Scientist: The target is a DUF3253 domain-containing protein from Roseovarius sp., and the site is a mostly helical surface with adjoining loops. The binder is a nanobody, numbered sequentially rather than by an antibody scheme.

Target sequence: MARYLWAMSVTRERIAEEVVRLCEARGPGKTVCPSEVARALEAGEAAWRALMPEVREVAVALAREGRIAVYRKGRVVSDPEAGGPIRLGLPRG

Starting nanobody: QVQLQESGGGSVQAGGSLTLSCAASGYTSSIGNMGWFRQAPGKENEGVAAINVHSGSTTYADSVKGRFTISRDNAKDTVYLRMNSLKPEDTAIYYCASLVLDVSTIKEYDYWGQGTQVTVSS

Folding the sequences together gives this model.
């Protein structure tokens, strides 16, 4: 019971699971917008927009571990914090 | 790698108010959620309130809705639990907890404070 509040909250674990799930569901060679992850976790626009910075941070951490890759303009990026729109996908290779 | 220190506990008469504080230190940028849990004598640990430190989204146990408010001061890495309209059944040890994600396993781990006693007299 102690973890009930965590289960009712959006956590970084849930964000990470959803990032991987959506990338896998989209398949090799295709990408997912970070907002697709946020909208899957929160229904209201204010709520999912508020989640976007955390989605980006979790996605970057997953990419550093090789679990996904971050793309900008169709190319894998090594420093996704350089700004601009990013997309998420399966690693190439 | 995250340390949590509670403060603000004490004794109060029924109907009174207290504010608990939880100061986080260490790798605080890795914290996604923080929350308060409590354990009364002879009872199971129960969740009280949680906050997402990025979005500010909050969750409350039904037993405390409308009486307790969780908030965070990001500048101080501190989470607060403001407790109003306190009842004797709120008597418990209150624990601060945080969730930190291990991305290699995609699992979150809890870090816990030592607890602070709240006693509400009738």
């Amino acid at each position: 019971m102690a973890r009930y509040l965590w289960a009712m909250s959006v956590t970084r674990e849930r964000i990470a699971e959803e990032v991987v799930r959506l990338c896998e569901a989209r398949g090799p060679g295709k990408t997912v917008c970070p907002s697709e992850v946020a909208r899957a976790l929160e229904a209201g626009e204010a709520a999912w927009r508020a989640l976007m910075p955390e989605v980006r941070e979790v996605a970057v951490a997953l990419a550093r571990e090789g679990r996904i890759a971050v793309y900008r303009k169709g190319r894998v990026v090594s420093d996704p914090e350089a700004g601009g729109p990013i997309r998420l996908g399966l690693p190439r290779g | 790698q995250v340390q949590l220190q509670e403060s603000g506990g004490g004794s109060v008469q029924a109907g009174g108010s207290l504010t608990l504080s939880c100061a986080a230190s260490g790798y605080t940028s890795s914290i996604g959620n923080m929350g308060w849990f409590r354990q009364a004598p002879g009872k199971e640990n129960e969740g009280v309130a949680a906050i997402n430190v990025h979005s500010g989204s909050t969750t409350y146990a039904d037993s405390v809705k409308g009486r307790f408010t969780i908030s965070r001061d990001n500048a101080k890495d501190t989470v607060y639990l403001r407790m109003n309209s306190l009842k004797p059944e709120d008597t418990a040890i209150y624990y601060c907890a945080s969730l930190v994600l291990d991305v290699s396993t995609i699992k979150e781990y809890d870090y816990w404070g030592q607890g602070t006693q709240v006693t509400v007299s009738s």

Colleague: All the structures and outcomes here come from computation, with nothing measured by experiment. At the start, the binder's CDR1, CDR2 and framework meet the region around target W6, CDR2 also reaches target E54, and CDR3 spans target T11 to A16 and A61 to R67.

Scientist: What happens with N33→M, S55→M and K107→N in the binder?

Colleague: N33 rests against target W6, S55 meets target A50, and K107 grazes target E13. The candidate scores far below the starting design and has no reliable pose. The longer methionines may crowd the interface, but no single substitution can be blamed.

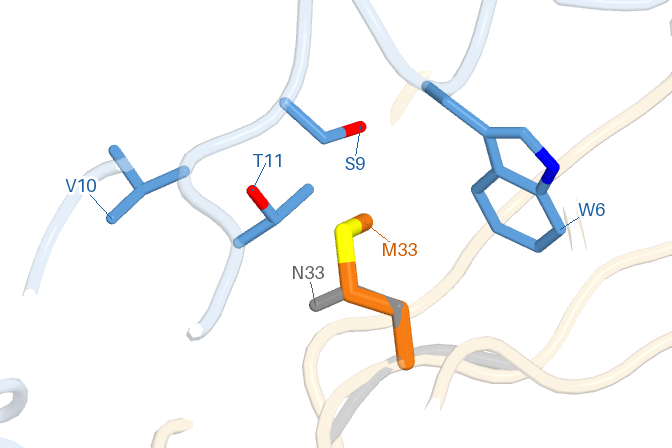
N33→M overlaid on the earlier pose, with the old side chain gray, the new one orange, and target W6, S9, V10 and T11 blue. The close-ups each come from a single predicted structure, whose polar contacts are dashed; the discussion ignores those that don't recur across predictions.

Scientist: How about I31→T, G35→R and S104→L?

Colleague: I31 and G35 lightly touch target R12 and W6, respectively, while the S104 backbone hydrogen-bonds to target R67. This comes out far behind in the prediction, without a dependable placement. One possibility is that arginine cannot fit beside the tryptophan.

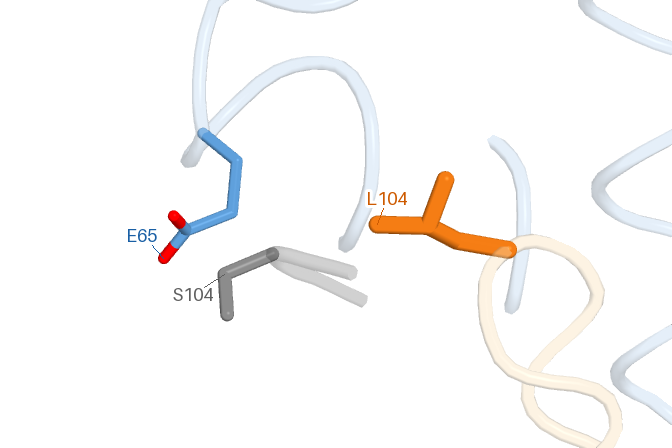
S104→L overlaid on the earlier pose, near target E65.

Scientist: And I106→V alone?

Colleague: I106, in CDR3, nestles against target A16, L62 and R67. With valine, the nanobody is much less likely to bind, by the model, and no convincing complex forms. Only one carbon is removed, suggesting that this largely nonpolar patch needs isoleucine's reach.

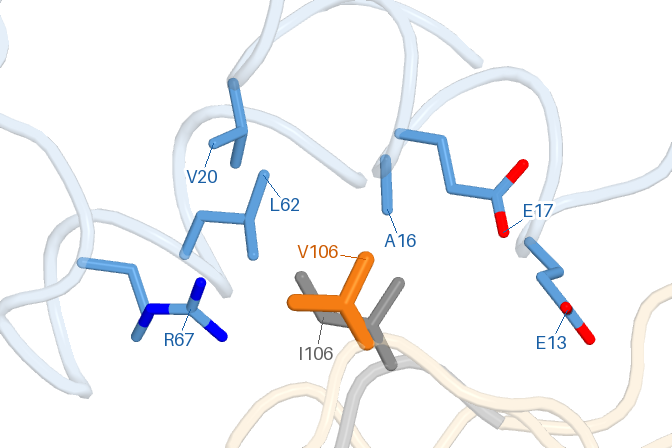
I106→V among target A16, V20, L62 and R67.

Scientist: What do T59→I and V103→G do?

Colleague: T59 touches target L5 and hydrogen-bonds to target S9; V103 lies against target A61 and E65. The pair scores far below the start, with its position uncertain. Isoleucine lacks the hydroxyl and glycine gives up side-chain packing, so either could contribute.

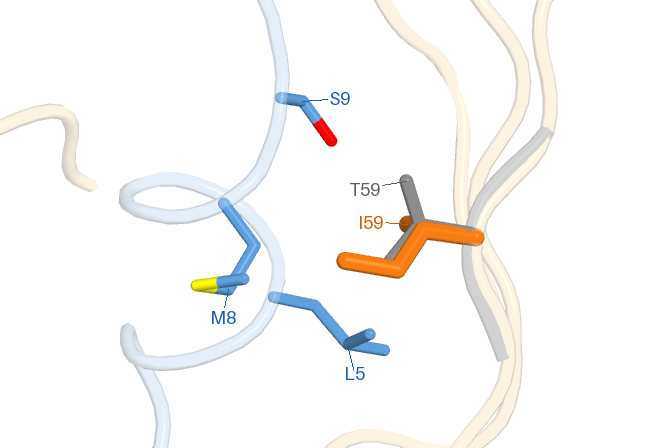
T59→I overlaid on the earlier pose, beside target L5, M8 and S9.

Scientist: What about E108→L?

Colleague: E108, in CDR3, hydrogen-bonds to target T11 and the backbone of target R12 and E13, despite the nearby negative charge of that E13. Leucine comes out far behind in the prediction and yields no trustworthy pose. Those hydrogen bonds probably outweigh any relief from repulsion.

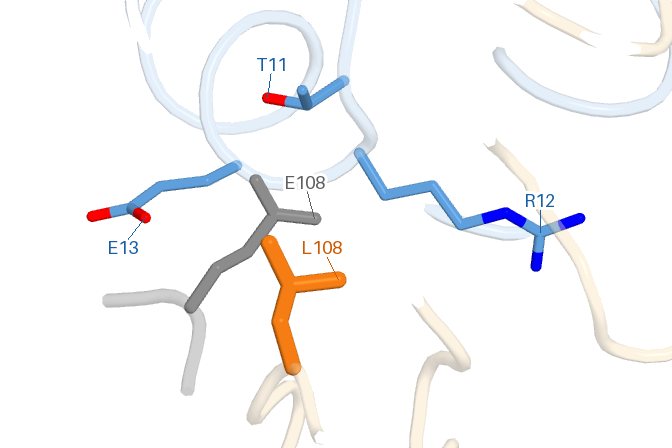
E108→L beside target T11, R12 and E13.

Scientist: Suppose N33→Y comes with D110→V.

Colleague: N33 contacts target W6, and D110 forms a salt bridge with target R3. By the model, this candidate is far less likely to bind, and its placement is unresolved. The bulky ring, the missing charge or both may be responsible.

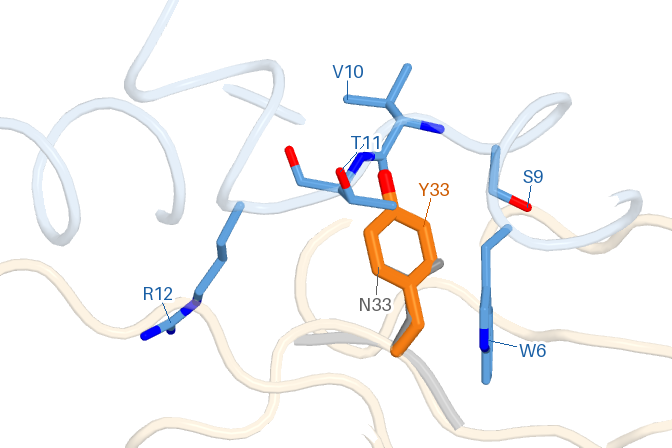
N33→Y overlaid on the earlier pose, near target W6, V10 and T11.

Scientist: How does H54→K fare?

Colleague: H54, in CDR2, hydrogen-bonds to target R12 and leans on target E54. Lysine scores above the start, making this the current lead. It lies along target P53 and E54 and forms a salt bridge with target E57, while binder V103 picks up target L62. A long, positive side chain plausibly suits this acidic stretch of helix.

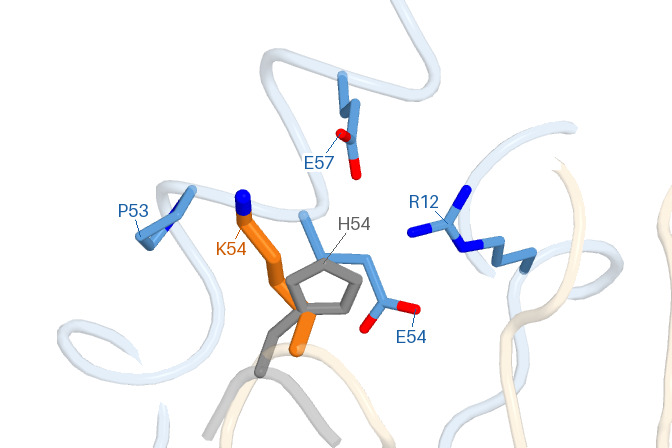
H54→K with target R12, P53, E54 and E57.

Scientist: From that lead, what about V103→E, E108→D and D110→Y?

Colleague: V103 contacts target A61, L62 and E65, E108 bonds to the target's T11 region, and D110 pairs with target R3. The candidate falls far below the current lead, with no credible pose. Position 103 would bring a negative charge near target E65, and aspartate may be too short at 108.

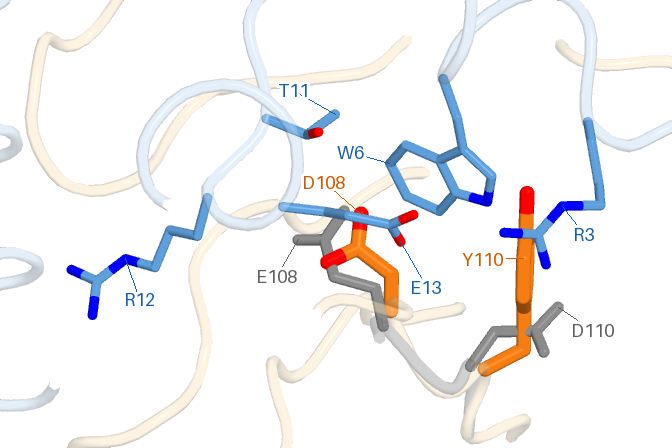
E108→D and D110→Y overlaid on the earlier pose, near target R3, T11, R12 and E13.

Scientist: And S29→T with Y109→K?

Colleague: S29 only brushes target R12, and Y109 has no consistent target contact. The pair comes out ahead in the prediction, and both are kept. T29 still brushes the same residue and K109 finds no steady partner. Binder E108 loses its packing against target R12, and D110 loses its salt bridge. The contacts do not explain the gain.

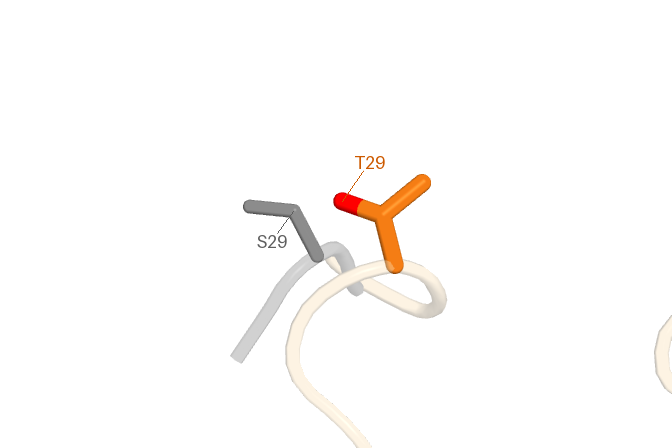
S29→T, with no target residue close enough to draw.

Scientist: What follows from K54→F, S55→G and L101→I?

Colleague: K54 pairs with target E57, S55 touches target A50, and L101 lies against target R12 and E13. This scores far below the current lead and cannot be placed reliably. Losing the charge, loosening CDR2 or moving the side-chain branch at 101 could each matter.

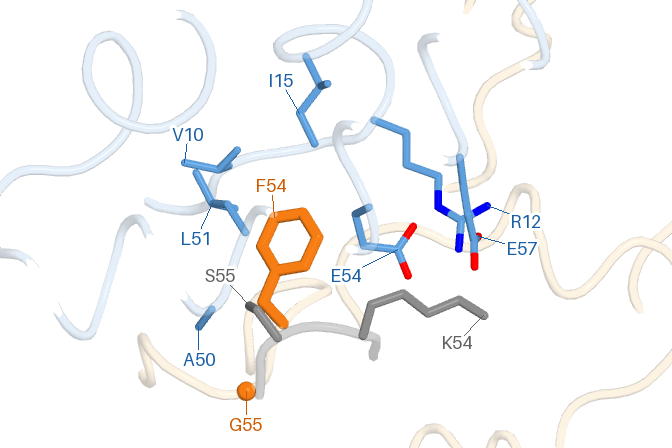
K54→F and S55→G near target R12, A50, E54 and E57.

Scientist: What about L101→F with E108→K?

Colleague: L101 contacts target R12 and E13, the same residues whose backbone E108 hydrogen-bonds to. The candidate is much less likely to bind, by the model. F101 keeps both contacts and K108 forms a salt bridge with target E13, but the hydrogen bonds disappear. Binder V103 also loses target E65, and I106 loses target A16. An attractive charge pair seems a poor replacement for that network, though phenylalanine may share the blame.

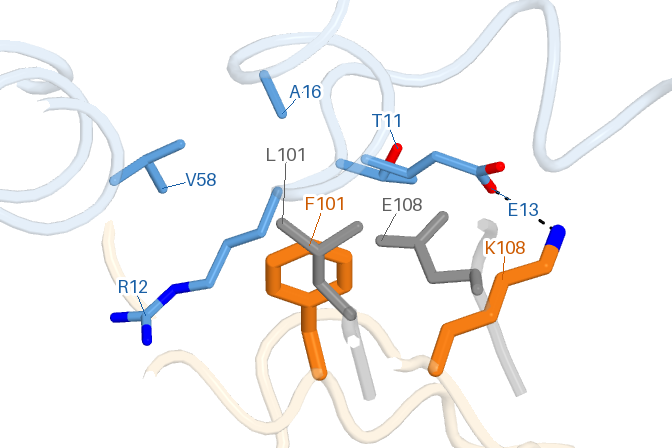
L101→F and E108→K beside target T11, R12, E13 and A16.

Scientist: How do G32→I and S104→G compare?

Colleague: G32 skims target R12 and E54, and S104 bonds through its backbone to target R67. They come out far behind in the prediction, leaving the pose uncertain. Isoleucine may crowd CDR1, while glycine could make CDR3 too flexible.

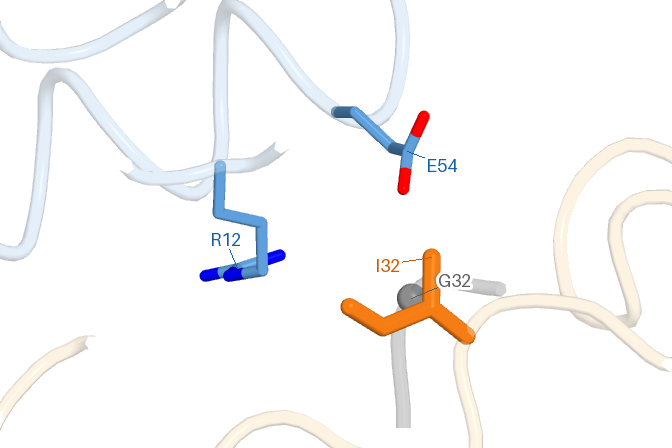
G32→I near target R12 and E54.

Scientist: Take G35→L, N52→L and A97→P.

Colleague: G35 and A97 hardly touch target W6, whereas N52 hydrogen-bonds to target E54 and the backbone of target V10. The combination scores far below the current lead. L35 and P97 now contact target L5, which binder A50 and T59 lose. L52 touches target E54 without either hydrogen bond, and new bonds to that glutamate from the CDR2 backbone apparently do not compensate.

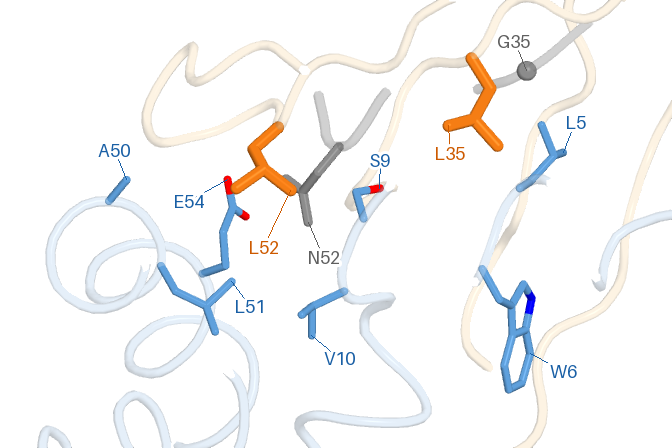
N52→L and G35→L with target L5, W6, V10 and E54.

Scientist: And A50→W with E108→G?

Colleague: Binder A50 sits against target L5 and W6, and E108 holds target T11 to E13. Binding is far less likely, by the model, and no dependable complex emerges. Tryptophan probably overfills a small space, while glycine again removes the carboxylate at 108.

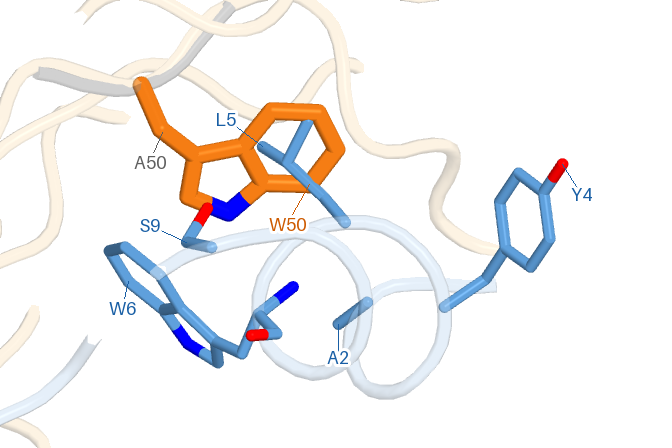
Binder A50→W overlaid on the earlier pose, near target A2, L5, W6 and S9.

Scientist: What does G35→A do by itself?

Colleague: G35, in CDR1, makes only glancing contact with target W6. Alanine scores far below the current lead. It does pack against the tryptophan, and some contacts appear elsewhere, but binder N33 loses its hold on target V10 and T11, and F37 loses target L5. Even a methyl group seems to displace neighbouring contacts, consistent with the arginine and leucine candidates.

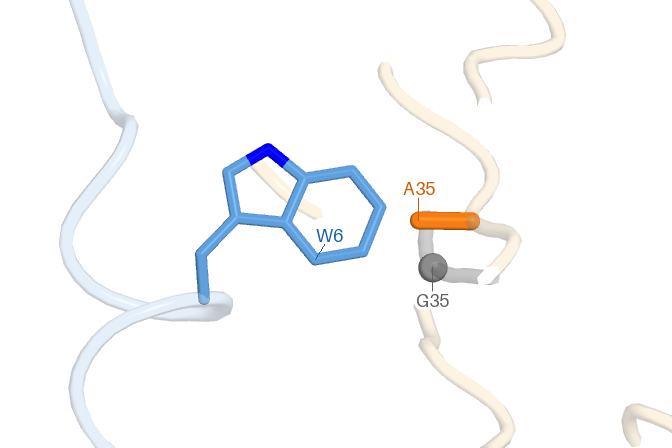
G35→A beside target W6.

Scientist: What about M34→I, T59→V and V103→F?

Colleague: M34 grazes target W6. T59 contacts target L5 and M8 and hydrogen-bonds to target S9, and V103 meets target A61, L62 and E65. This comes out ahead in the prediction, and all three join the current lead. F103 adds target V58, V59 keeps the packing without the hydrogen bond, and I34 remains peripheral. Binder S55 gains target L51, while K54 loses its salt bridge. The ring may cover the nonpolar helix face more fully, but its contribution is not isolated.

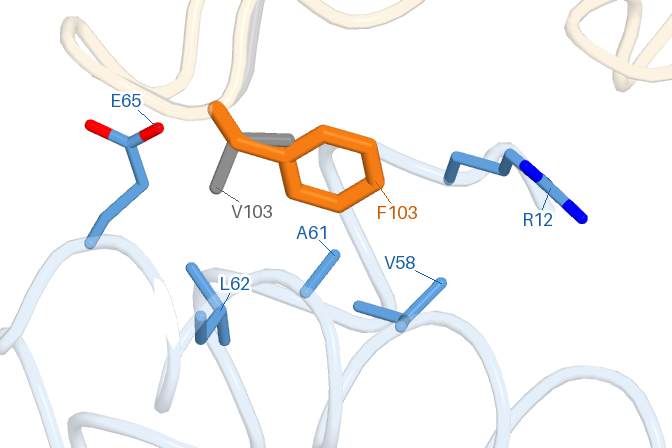
V103→F with target V58, A61, L62 and E65.

Scientist: How does G32→A fare on that background?

Colleague: G32 is just within reach of target R12 and E54. Alanine scores below the current lead. It presses on target R12, while binder A50 loses contact with target W6, suggesting that added bulk shifts the fit.

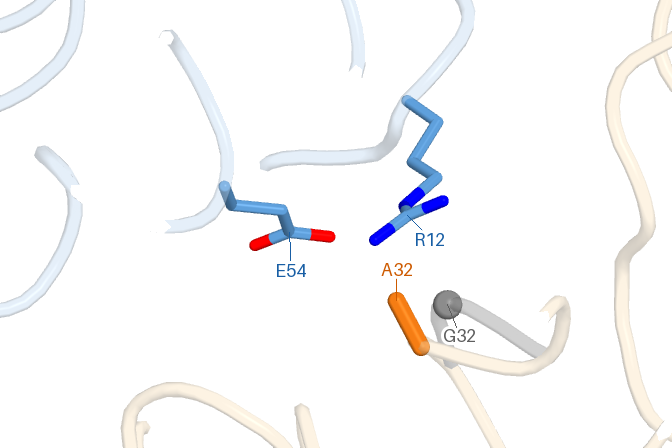
G32→A near target R12 and E54.

Scientist: And G32→N with S57→G?

Colleague: G32 has those same light contacts, and S57 brushes target E42. The pair comes out far behind in the prediction, with no reliable pose. That fits limited room at position 32, although the new glycine in CDR2 could also contribute.

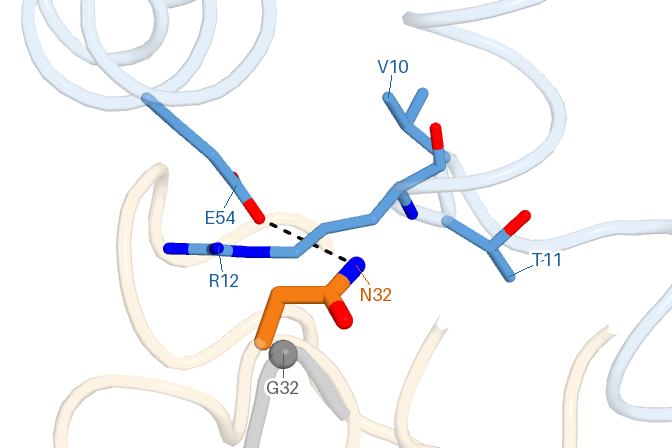
G32→N near target V10, T11, R12 and E54.

Scientist: Which design is best overall?

Colleague: The one carrying S29→T, M34→I, H54→K, T59→V, V103→F and Y109→K. It scores far above the start, and its interface is predicted with confidence.

Final nanobody: QVQLQESGGGSVQAGGSLTLSCAASGYTTSIGNIGWFRQAPGKENEGVAAINVKSGSTVYADSVKGRFTISRDNAKDTVYLRMNSLKPEDTAIYYCASLVLDFSTIKEKDYWGQGTQVTVSS

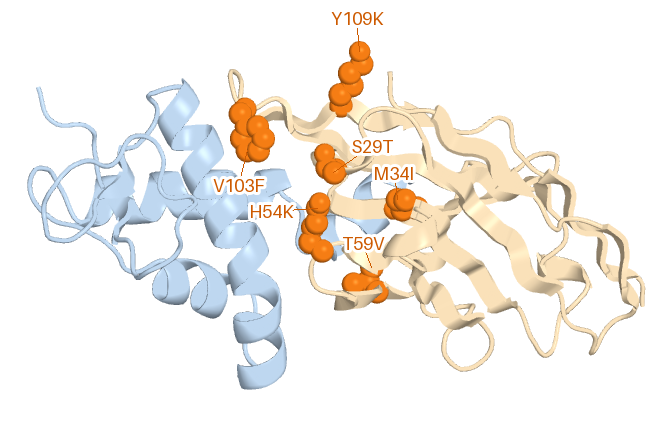
The final complex, with the target pale blue, the binder pale orange, and side chains that differ from the start as orange spheres.

Scientist: So what does this target want from a binder?

Colleague: In CDR3, the predictions favor glutamate at 108, hydrogen-bonding to target T11 and the adjoining backbone, and isoleucine at 106 against target A16 and L62. Leucines at 99 and 101 supply further packing, and the S104 backbone bonds to target R67. Phenylalanine at 103 appears to suit the target's V58 to E65 face, though it arrives with other substitutions.

In CDR2, they favor lysine over histidine at 54, near target E54, even though its salt bridge does not persist. N52 supplies hydrogen bonds, and valine is accommodated at 59. Around target L5 and W6, the favored arrangement keeps binder N33, F37 and a small A50.

The predictions argue against adding side chains at binder G32 or G35, shortening I106, or trading the hydrogen bonds of E108 for a nonpolar group or a charge pair. A new contact can cost more than it brings when it disturbs the fit around it.